Target: GrpB-like predicted nucleotidyltransferase (UPF0157 family) from Rhizobium esperanzae.

Target sequence: MDSVFRIVSHDCDEFRRERERLFIEVRNVTPVGLLLEVGSTAVPGLIGKEDIDFALIVPADQFVVARADLDKSFQRDGQQLSNFQYQGYVLPSKFDAAVQLTIRGSKFDTFQNFVSKMRRSPSLRRAYNKLKLEWDGKPMDEYRVAKRKFIEDVL

Starting binder sequence: MNFDNFKFKSKEDQELFKNYVEEKPLTKEQYDRLDKIARENGYKDAEEMSDAFIKLELYDLIK

Here is the predicted structure of the unmutated complex.
């Protein structure tokens, strides 16, 4: 079955508690860096798939230590790029959950900038929601193309 | 990783570009080949092409 983009609501206490539990779990695994919830769930009023997404933002001299800490407890996402400035991880959960390890100020440190711009602009939030509603139920690959164009204009 | 927006003459060329993005050690001949691949894709050099690739990968990760 082809991957399809679908808007999903997990607006319940279970989803909130799982986000809180995972935040604590990541903090227990590594004490370094700034851990932030990112993605649409970090912006009030945005709709979407309601995946659980974190960014772990570290100074350059702490990247290898943070990666070693995360490697002990979590599996690297082998479908994503991996280098000495970025590493994605899958967080075990009934929800789709991840943490993205990035170096502060690098080209990979973009997730919090996107959240900040969405939080500041009702027109951007409405535009992003409209995009998602337009693509709901349609092929994921085509949604990603449209999303790339939107995000490029925002950042 | 999604390479669909970039053109490669062979799977070997695609793997070479992947290794470049992942910062794996390469030979001078391989760097020269990457610059040719980048020019065939409309970029000045491998670094410009890699920057474009990474940007698209990061946009896909924004939820």
């Amino acid at each position: 079955m082809d991957s399809v983009f679908r808007i999903v609501s997990h607006d319940c206490d279970e989803f909130r508690r799982e986000r809180e539990r995972l935040f604590i779990e990541v903090r227990n695994v590594t004490p370094v860096g700034l851990l932030l919830e990112v993605g649409s769930t970090a912006v009030p009023g945005l709709i979407g798939k309601e995946d659980i997404d974190f960014a772990l933002i570290v100074p350059a001299d702490q990247f290898v230590v943070a990666r070693a800490d995360l490697d002990k407890s979590f599996q690297r996402d082998g479908q994503q790029l991996s280098n000495f400035q970025y590493q994605g991880y899958v967080l075990p959960s009934k929800f789709d959950a991840a943490v993205q390890l990035t170096i502060r100020g690098s080209k990979f440190d973009t997730f919090q900038n996107f959240v900040s711009k969405m939080r500041r602009s009702p027109s951007l939030r409405r535009a992003y929601n409209k995009l998602k509603l337009e693509w709901d139920g349609k092929p994921m690959d085509e949604y990603r193309v449209a999303k790339r164009k939107f995000i490029e204009d925002v950042l | 990783m999604n390479f669909d927006n970039f053109k490669f003459k062979s799977k070997e060329d695609q793997e070479l570009f992947k290794n470049y993005v992942e910062e794996k050690p390469l030979t001078k001949e391989q760097y020269d080949r990457l610059d040719k691949i980048a020019r065939e894709n409309g970029y000045k050099d491998a670094e410009e092409m890699s920057d474009a690739f990474i940007k698209l990968e990061l946009y896909d990760l924004i939820k």

Structures and binding effects on this page are computed, the effects from scores of the modelled interface; none has been measured.

## Design 1: Leu56Tyr

According to the structural model, Leu56Tyr leaves binding to the target essentially unaffected. The mutation is made on the starting design, which remains the working design. Binder residue 56 is on helix 3, where leucine makes only marginal contact with target Arg148. Tyrosine rests against that arginine more fully, and binder Leu58 also picks up a contact with target Tyr86. The likely reason for so little change is that the long arginine side chain offers a mobile, charged surface, so covering more of it brings little.

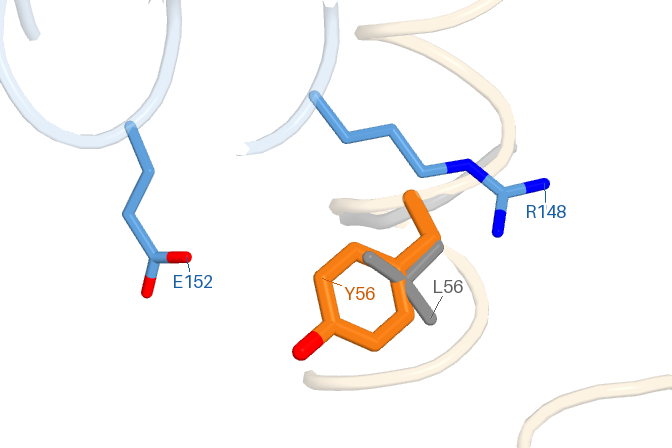
Close-up of Leu56Tyr, with the old side chain in gray, the new one in orange and target residues Arg148 and Glu152 in blue. Only one of the repeated predictions is pictured each time, with dashes for its possible hydrogen bonds; a bond that most other predictions lack is treated as absent in the text.

## Design 2: Leu58Val and Lys63Asn

The Leu58Val, Lys63Asn variant is predicted to be a stronger binder than the starting design, and it becomes the working design. Leu58, on helix 3, touches target Phe108, Thr110 and Phe111; the smaller valine keeps the first two. Lys63, at the binder's C-terminal end, forms salt bridges with target Asp51 and Asp53. Asparagine gives these up for a hydrogen bond to Asp53, while the backbone hydrogen bonds to target Ser40 stay. Binder Asp51 also gains contact with target Lys107. The two mutations come together, so the predicted gain can't be assigned to either, and the contact list, which shows losses at both positions, doesn't explain it.

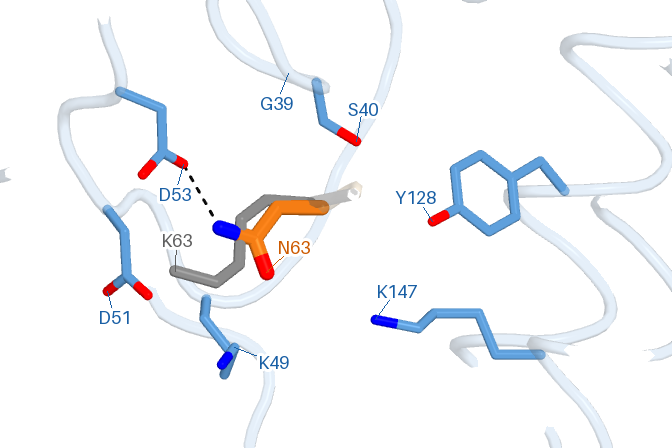
Close-up of Lys63Asn, showing target residues Ser40, Lys49, Asp51, Asp53 and others nearby.

## Design 3: Leu56Phe

Mutant: Leu56Phe; predicted classification: affinity-reducing. The working design stays as it is. On helix 3, phenylalanine lies against target Arg148, which leucine only grazes. Tyrosine makes the same contact in the first design without a predicted penalty, so touching Arg148 isn't what decides the result. Phenylalanine lacks tyrosine's polar hydroxyl, which may matter beside a charged residue, but the two were tried on different backgrounds and the contacts don't settle it.

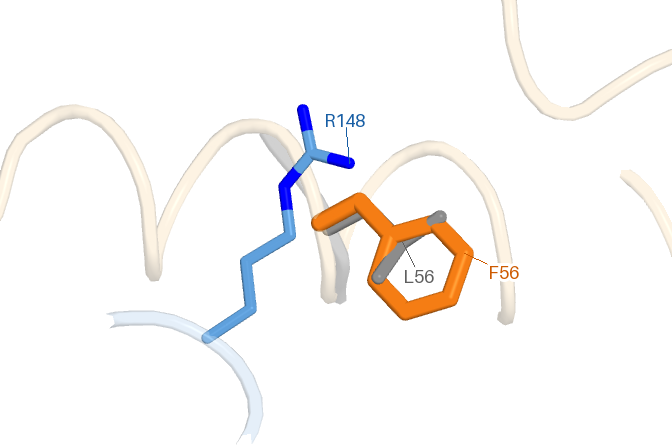
Close-up of Leu56Phe next to target Arg148.

## Design 4: Glu23Ile

Predicted effect on affinity, Glu23Ile: strongly detrimental. The mutation is dropped. Glu23 is in a binder loop, where it touches target Asn83 and Phe84 and its side chain hydrogen-bonds to the backbone of Phe84. Isoleucine keeps only the contact with Asn83. A new contact between binder Leu56 and target Arg148 doesn't make up for this. The probable cause is that a purely hydrocarbon side chain can't form the hydrogen bond.

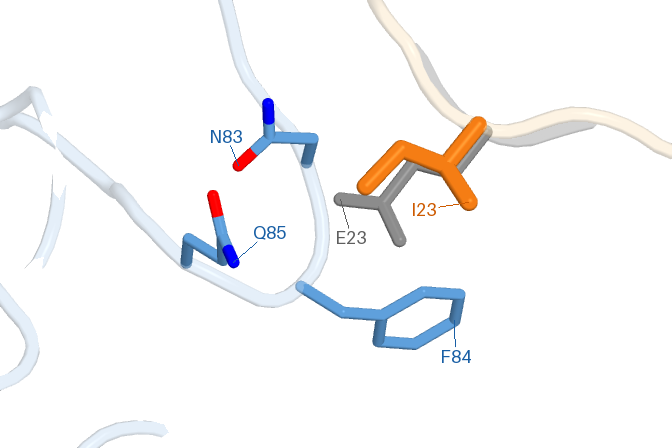
Close-up of Glu23Ile, with target residues Asn83, Phe84 and Gln85.

## Design 5: Asn63Arg

According to the structural model, Asn63Arg leaves binding to the target about the same, so asparagine stays. Arginine at the C-terminal end forms salt bridges with target Asp51, Asp53 and Asp96, in place of asparagine's single hydrogen bond to Asp53. In exchange, one of the two backbone hydrogen bonds to target Ser40 disappears. Positive charge suits this acidic patch, but its benefit may be offset by the weaker backbone anchoring and by the cost of stripping water from charged groups.

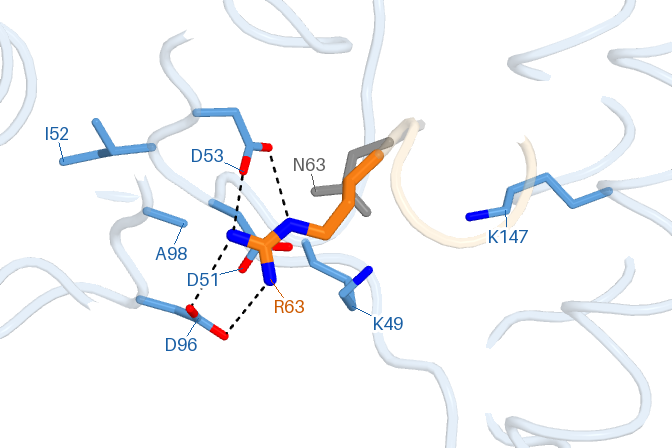
Close-up of Asn63Arg, with target residues Asp51, Asp53, Asp96 and their neighbors.

## Design 6: Val21Gln

The Val21Gln variant is predicted to be a weaker binder than the working design, which is kept. Val21, on helix 1, rests on target Leu81, and its backbone hydrogen-bonds to target Asn83. Glutamine retains both contacts, and binder Leu56 gains one with target Arg148, so the contact list alone shows no loss. The inference is one of polarity: glutamine's amide is a poorer partner for the greasy Leu81 than valine's hydrocarbon side chain.

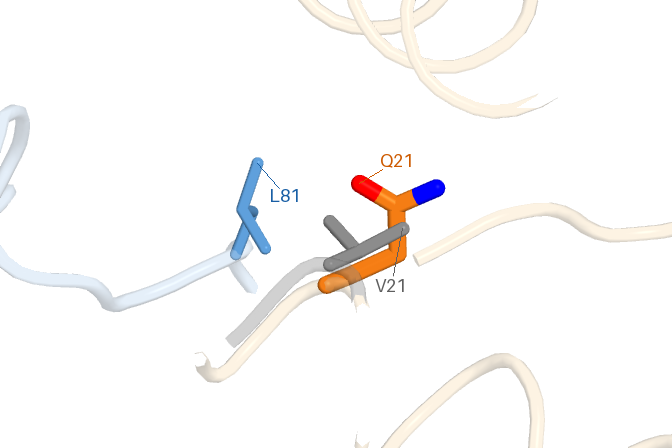
Close-up of Val21Gln beside target Leu81.

## Design 7: Asp60Glu

Mutant: Asp60Glu; predicted classification: affinity-reducing. Aspartate stays in the working design. Asp60, near the end of helix 3, forms a salt bridge with target Arg148, and its backbone hydrogen-bonds to target Lys147. Glutamate has the same charge but a longer side chain, and its salt bridge goes to target Arg144 instead. The backbone hydrogen bond survives, while binder Tyr59 loses its contact with Arg148. It seems that side-chain length matters here as well as charge, with aspartate the better fit to Arg148.

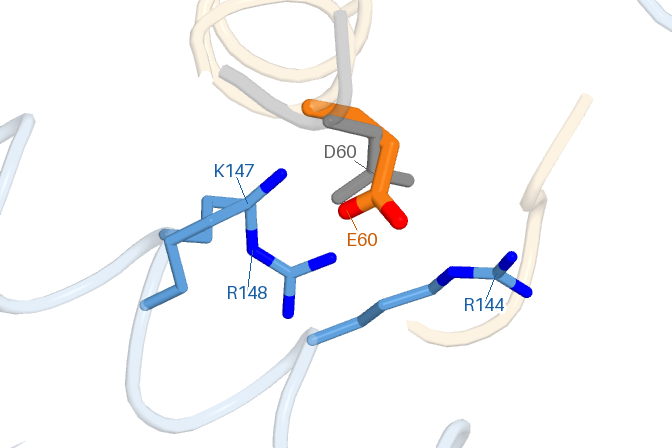
Close-up of Asp60Glu, with target residues Arg144, Lys147 and Arg148.

## Design 8: Ile62Lys

Predicted effect on affinity, Ile62Lys: strongly detrimental. The working design doesn't change. Ile62 follows helix 3 and fits among target Phe111, Phe114 and Ile151, with a backbone hydrogen bond to target Lys147. The model can't place the lysine reliably, so its contacts are unknown. The likely problem is a positive charge put where the target presents two aromatic rings and an isoleucine, which offer it no opposite charge.

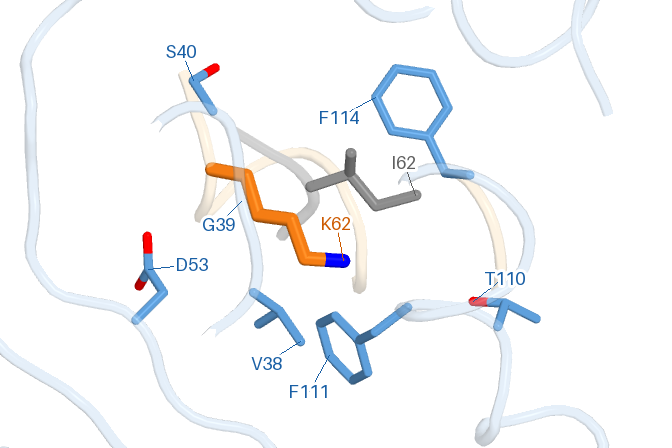
Close-up of Ile62Lys, with target residues Phe111, Phe114, Thr110 and others around the site.

## Design 9: Val21Leu and Leu56Ile

According to the structural model, Val21Leu and Leu56Ile together leave binding to the target about the same, and neither is carried forward. Leu21 keeps the backbone hydrogen bond to target Asn83 but loses valine's contact with target Leu81. On helix 3, Ile56 gains contact with target Arg148, while binder Ile54 loses its contact with target Lys107. All these side chains are hydrophobic, so the swaps are mild, and small gains and losses may cancel. The pair doesn't show what either mutation does alone.

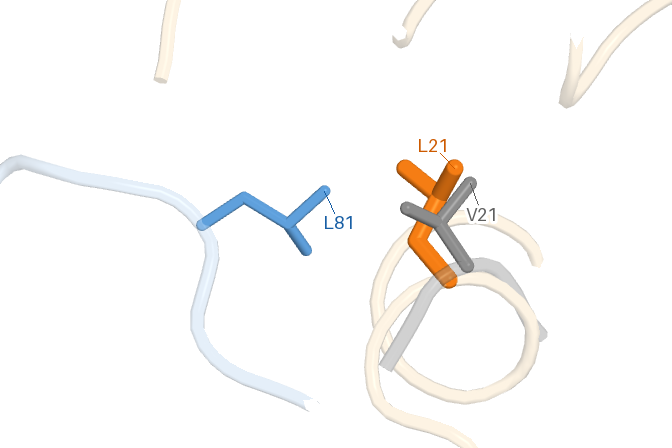
Close-up of Val21Leu beside target Leu81.

## Design 10: Glu23Thr

The Glu23Thr variant is predicted to be a weaker binder than the working design, so Glu23 remains. Threonine still touches target Phe84 but loses the contact with target Asn83 and the side-chain hydrogen bond to the Phe84 backbone. The backbone hydrogen bond from binder Val21 to Asn83 goes too, while binder Leu56 gains contact with target Arg148. Threonine is polar, but probably too short to replace glutamate's reach.

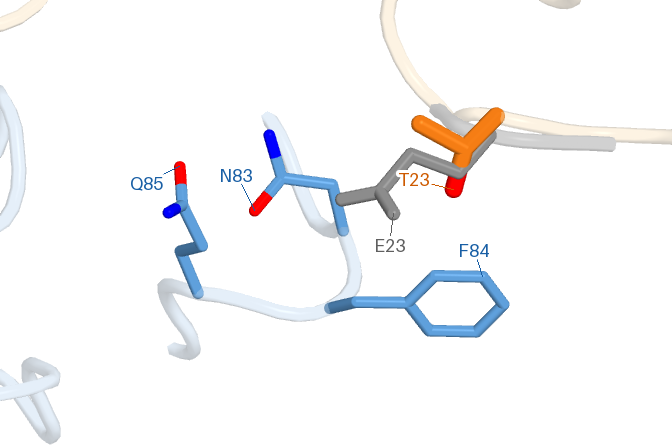
Close-up of Glu23Thr, with target residues Asn83, Phe84 and Gln85.

## Design 11: Glu23Gln

Mutant: Glu23Gln; predicted classification: affinity-enhancing. This becomes the new working design. Glutamine is about as long as glutamate and keeps everything glutamate does in this loop: the contacts with target Asn83 and Phe84, and the side-chain hydrogen bond to the Phe84 backbone. Binder Leu56 also gains contact with target Arg148, though that contact appears in weaker designs too. What changes is the charge, and a neutral amide may pay less than a carboxylate for leaving water.

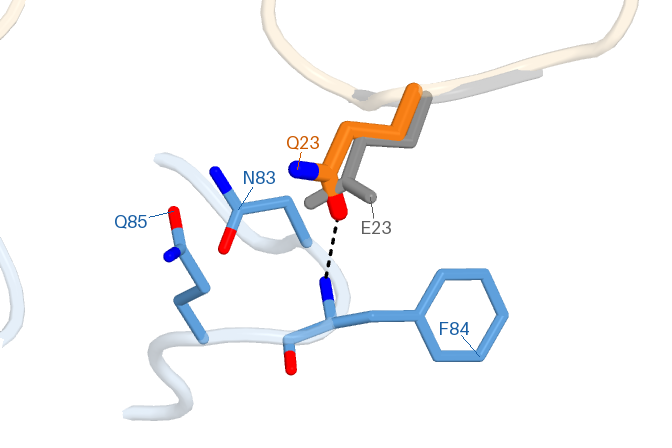
Close-up of Glu23Gln, with target residues Asn83, Phe84 and Gln85.

## Design 12: Leu61Arg

Predicted effect on affinity, Leu61Arg: detrimental. Leucine is kept. Leu61, on the last turn of helix 3, touches target Gln80, Tyr86 and Phe111. Arginine holds on to Gln80 and Phe111 but loses Tyr86. Nearby, binder Phe53 loses target Leu81, and binder Val58 trades target Thr110 for Phe111; Gln23 gains a hydrogen bond to target Gln85. A likely reason is that a charged side chain is costly to bury beside aromatic rings.

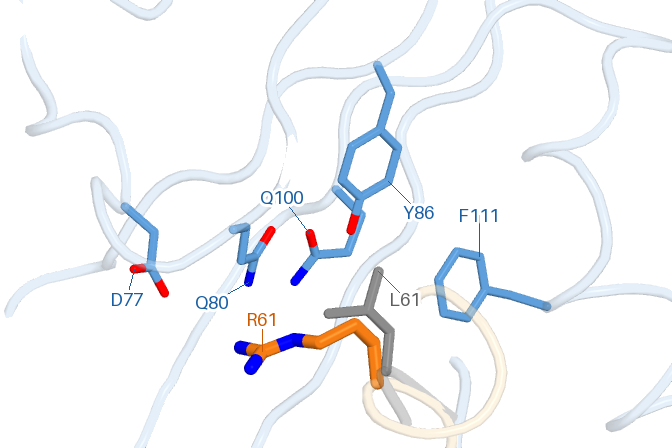
Close-up of Leu61Arg, with target residues Gln80, Tyr86, Phe111 and others nearby.

## Design 13: Ile54Leu and Tyr59Phe

According to the structural model, Ile54Leu and Tyr59Phe together decrease binding to the target, and the working design stands. On helix 3, Ile54 lies against target Lys107 and Phe108; leucine keeps Lys107 but exchanges Phe108 for Leu81. Phe59 retains all of tyrosine's contacts, with target Arg148, Ile151, Glu152 and Leu155, but has no hydroxyl. Binder Phe53 also loses target Leu81. The lost contact with Phe108 is one plausible cause, but the missing hydroxyl is another, and this design can't separate them.

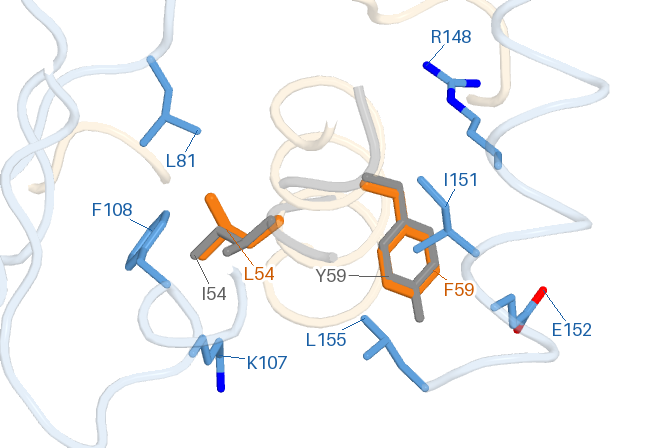
Close-up of Tyr59Phe and Ile54Leu, with target residues Lys107, Phe108, Arg148, Ile151 and others at the two sites.

## Design 14: Tyr59Arg and Asp60Asn

The Tyr59Arg, Asp60Asn variant is predicted to be a far weaker binder than the working design, and it is set aside. Tyr59 covers target Arg148, Ile151, Glu152 and Leu155, and Asp60 forms the salt bridge with Arg148. The model places neither new side chain reliably. Charge offers a plausible reason: the pair adds a positive group and removes a negative one beside target Arg144, Lys147 and Arg148. How much each mutation contributes is unknown.

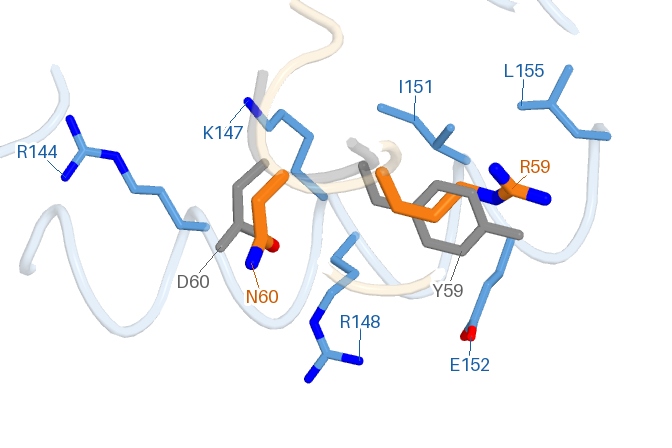
Close-up of Tyr59Arg and Asp60Asn, with target residues Arg144, Lys147, Arg148, Ile151 and others nearby.

## Design 15: Asn63Gln

Mutant: Asn63Gln; predicted classification: affinity-neutral. Asparagine stays in the working design. Both residues keep the two backbone hydrogen bonds to target Ser40. Asparagine's side chain hydrogen-bonds to target Lys49 and Asp53; the longer glutamine keeps only Lys49. Losing the Asp53 bond has little predicted cost, perhaps because this polar edge lets water take its place.

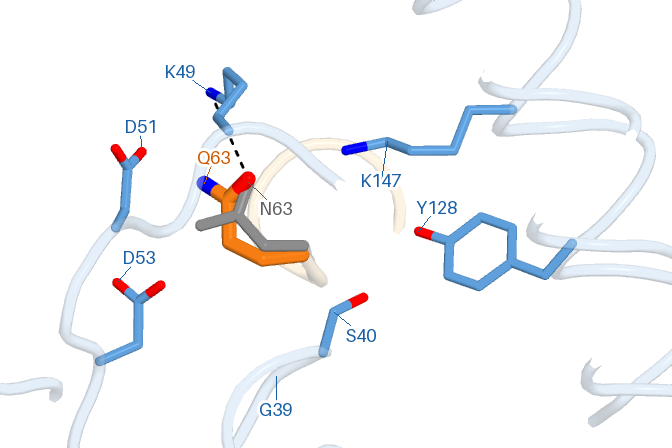
Close-up of Asn63Gln, with target residues Ser40, Lys49, Asp53 and others nearby.

## Design 16: Ile54Glu

Predicted effect on affinity, Ile54Glu: detrimental. Isoleucine remains. Glutamate still touches target Lys107 and Phe108 and adds a salt bridge with Lys107. Around it, though, binder Asp51 loses Lys107, Phe53 loses target Leu81 and Tyr59 loses target Leu155. The new salt bridge apparently doesn't repay the loss of a hydrophobic side chain next to Phe108.

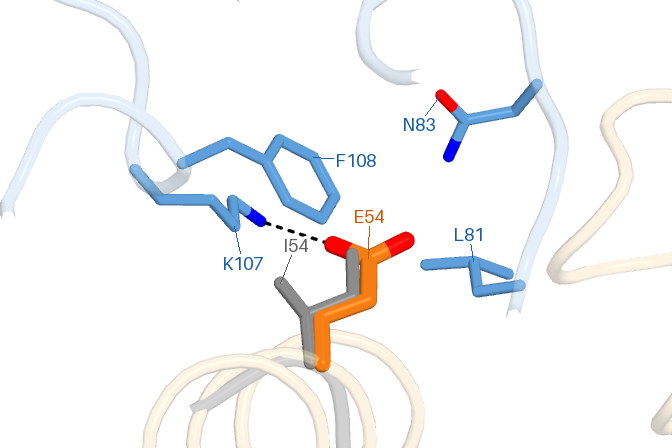
Close-up of Ile54Glu, with target residues Leu81, Asn83, Lys107 and Phe108.

## Design 17: Glu57Phe

According to the structural model, Glu57Phe increases binding to the target, and it is carried forward into a new working design. Glu57, on helix 3, only brushes target Leu81. Phenylalanine reaches Gln80, Leu81, Tyr86 and Phe108, and binder Val58 gains target Phe111, while binder Leu61 gives up Gln80. The probable reason is that a large aromatic side chain suits this hydrophobic patch, where glutamate's charge has no partner.

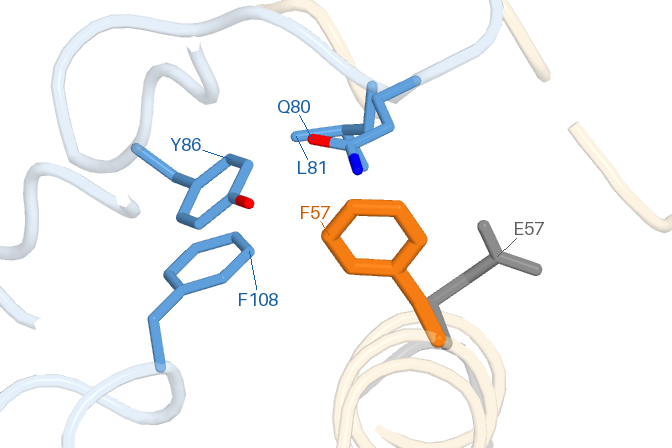
Close-up of Glu57Phe, with target residues Gln80, Leu81, Tyr86 and Phe108.

## Design 18: Glu22His and Leu61Phe

The Glu22His, Leu61Phe variant is predicted to be a far weaker binder than the working design, which is retained. Glu22, on helix 1, hydrogen-bonds through its side chain to the backbone of target Ser82. Histidine keeps that bond and adds contacts with target Leu81 and Ser82. Phe61 holds target Phe111 but swaps Tyr86 for Gln80. Binder Phe53 loses Leu81 and Val58 loses target Thr110. Phenylalanine may be too bulky for the space leucine fills, but the mutations come as a pair and the blame can't be divided.

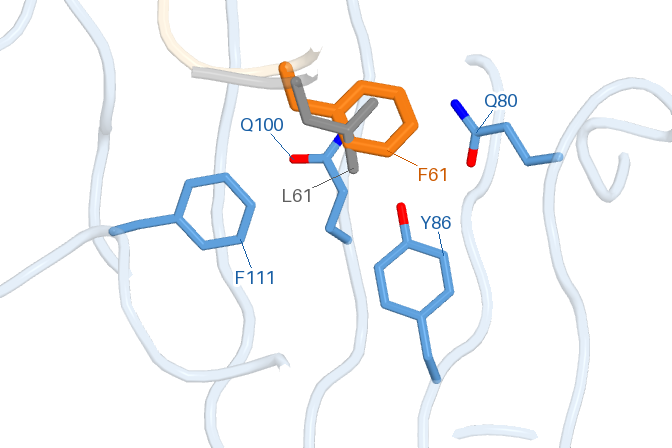
Close-up of Leu61Phe, with target residues Gln80, Tyr86, Gln100 and Phe111.

## Design 19: Phe57Leu

Mutant: Phe57Leu; predicted classification: affinity-reducing. Phenylalanine stays. Leucine keeps only the contact with target Leu81, losing Gln80, Tyr86 and Phe108. Binder Leu61 regains Gln80, but binder Phe53 loses Leu81. Leucine is hydrophobic too, so the difference probably lies in the size and aromatic character of phenylalanine, which covers more of the patch.

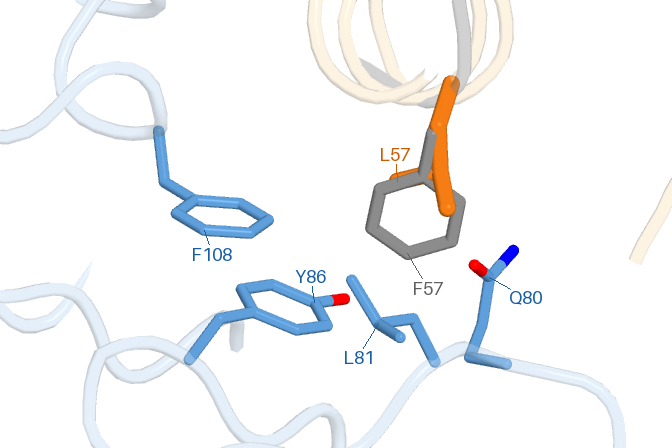
Close-up of Phe57Leu, with target residues Gln80, Leu81, Tyr86 and Phe108.

## The best design

The best design is the working design with Phe57 in place. It carries Glu23Gln, Glu57Phe, Leu58Val and Lys63Asn, and is predicted to bind far more strongly than the starting design.

Final binder sequence: MNFDNFKFKSKEDQELFKNYVEQKPLTKEQYDRLDKIARENGYKDAEEMSDAFIKLFVYDLIN

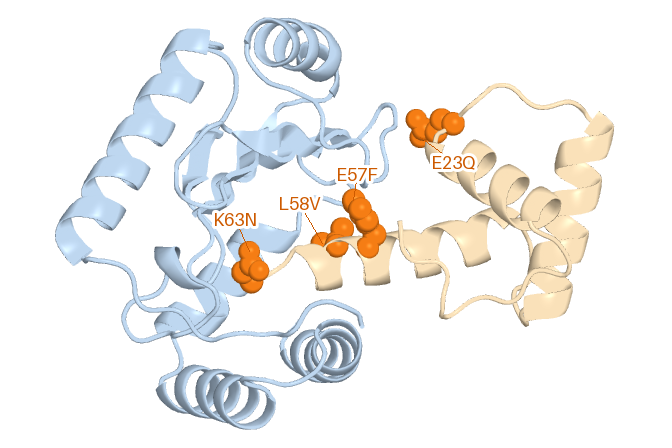
The whole final complex, with the target in pale blue, the binder in pale orange and the side chains that differ from the start as orange spheres.

## What this target wants from a binder

The predictions favor a hydrophobic helix 3 set against the target's Leu81, Tyr86, Phe108 and Phe111. Position 57 is the clearest case: phenylalanine is preferred to both glutamate and leucine. Position 54 favors isoleucine over glutamate, even when glutamate gains a salt bridge, and position 61 favors leucine over arginine. Ile62 belongs among Phe111, Phe114 and Ile151, where lysine is strongly disfavored.

Next to this greasy surface is a basic one, target Arg144, Lys147 and Arg148. Here position 60 favors aspartate, and even glutamate is predicted to be weaker. Tyr59 is best kept, though its replacements were only tested alongside other mutations.

In the loop, position 23 needs a side chain long enough to reach the Phe84 backbone and able to hydrogen-bond with it, and neutral glutamine is favored over glutamate. At position 21, valine is favored over glutamine.

Some positions are more forgiving. At 63, asparagine, glutamine and arginine are predicted to be about equal. Position 56 tolerates tyrosine but not phenylalanine, for reasons the contacts don't show. The main things to avoid are charge against the aromatic patch and loss of the hydrogen bond at position 23. Nor does a new salt bridge, or an extra contact with Arg148, reliably go with a predicted gain in affinity.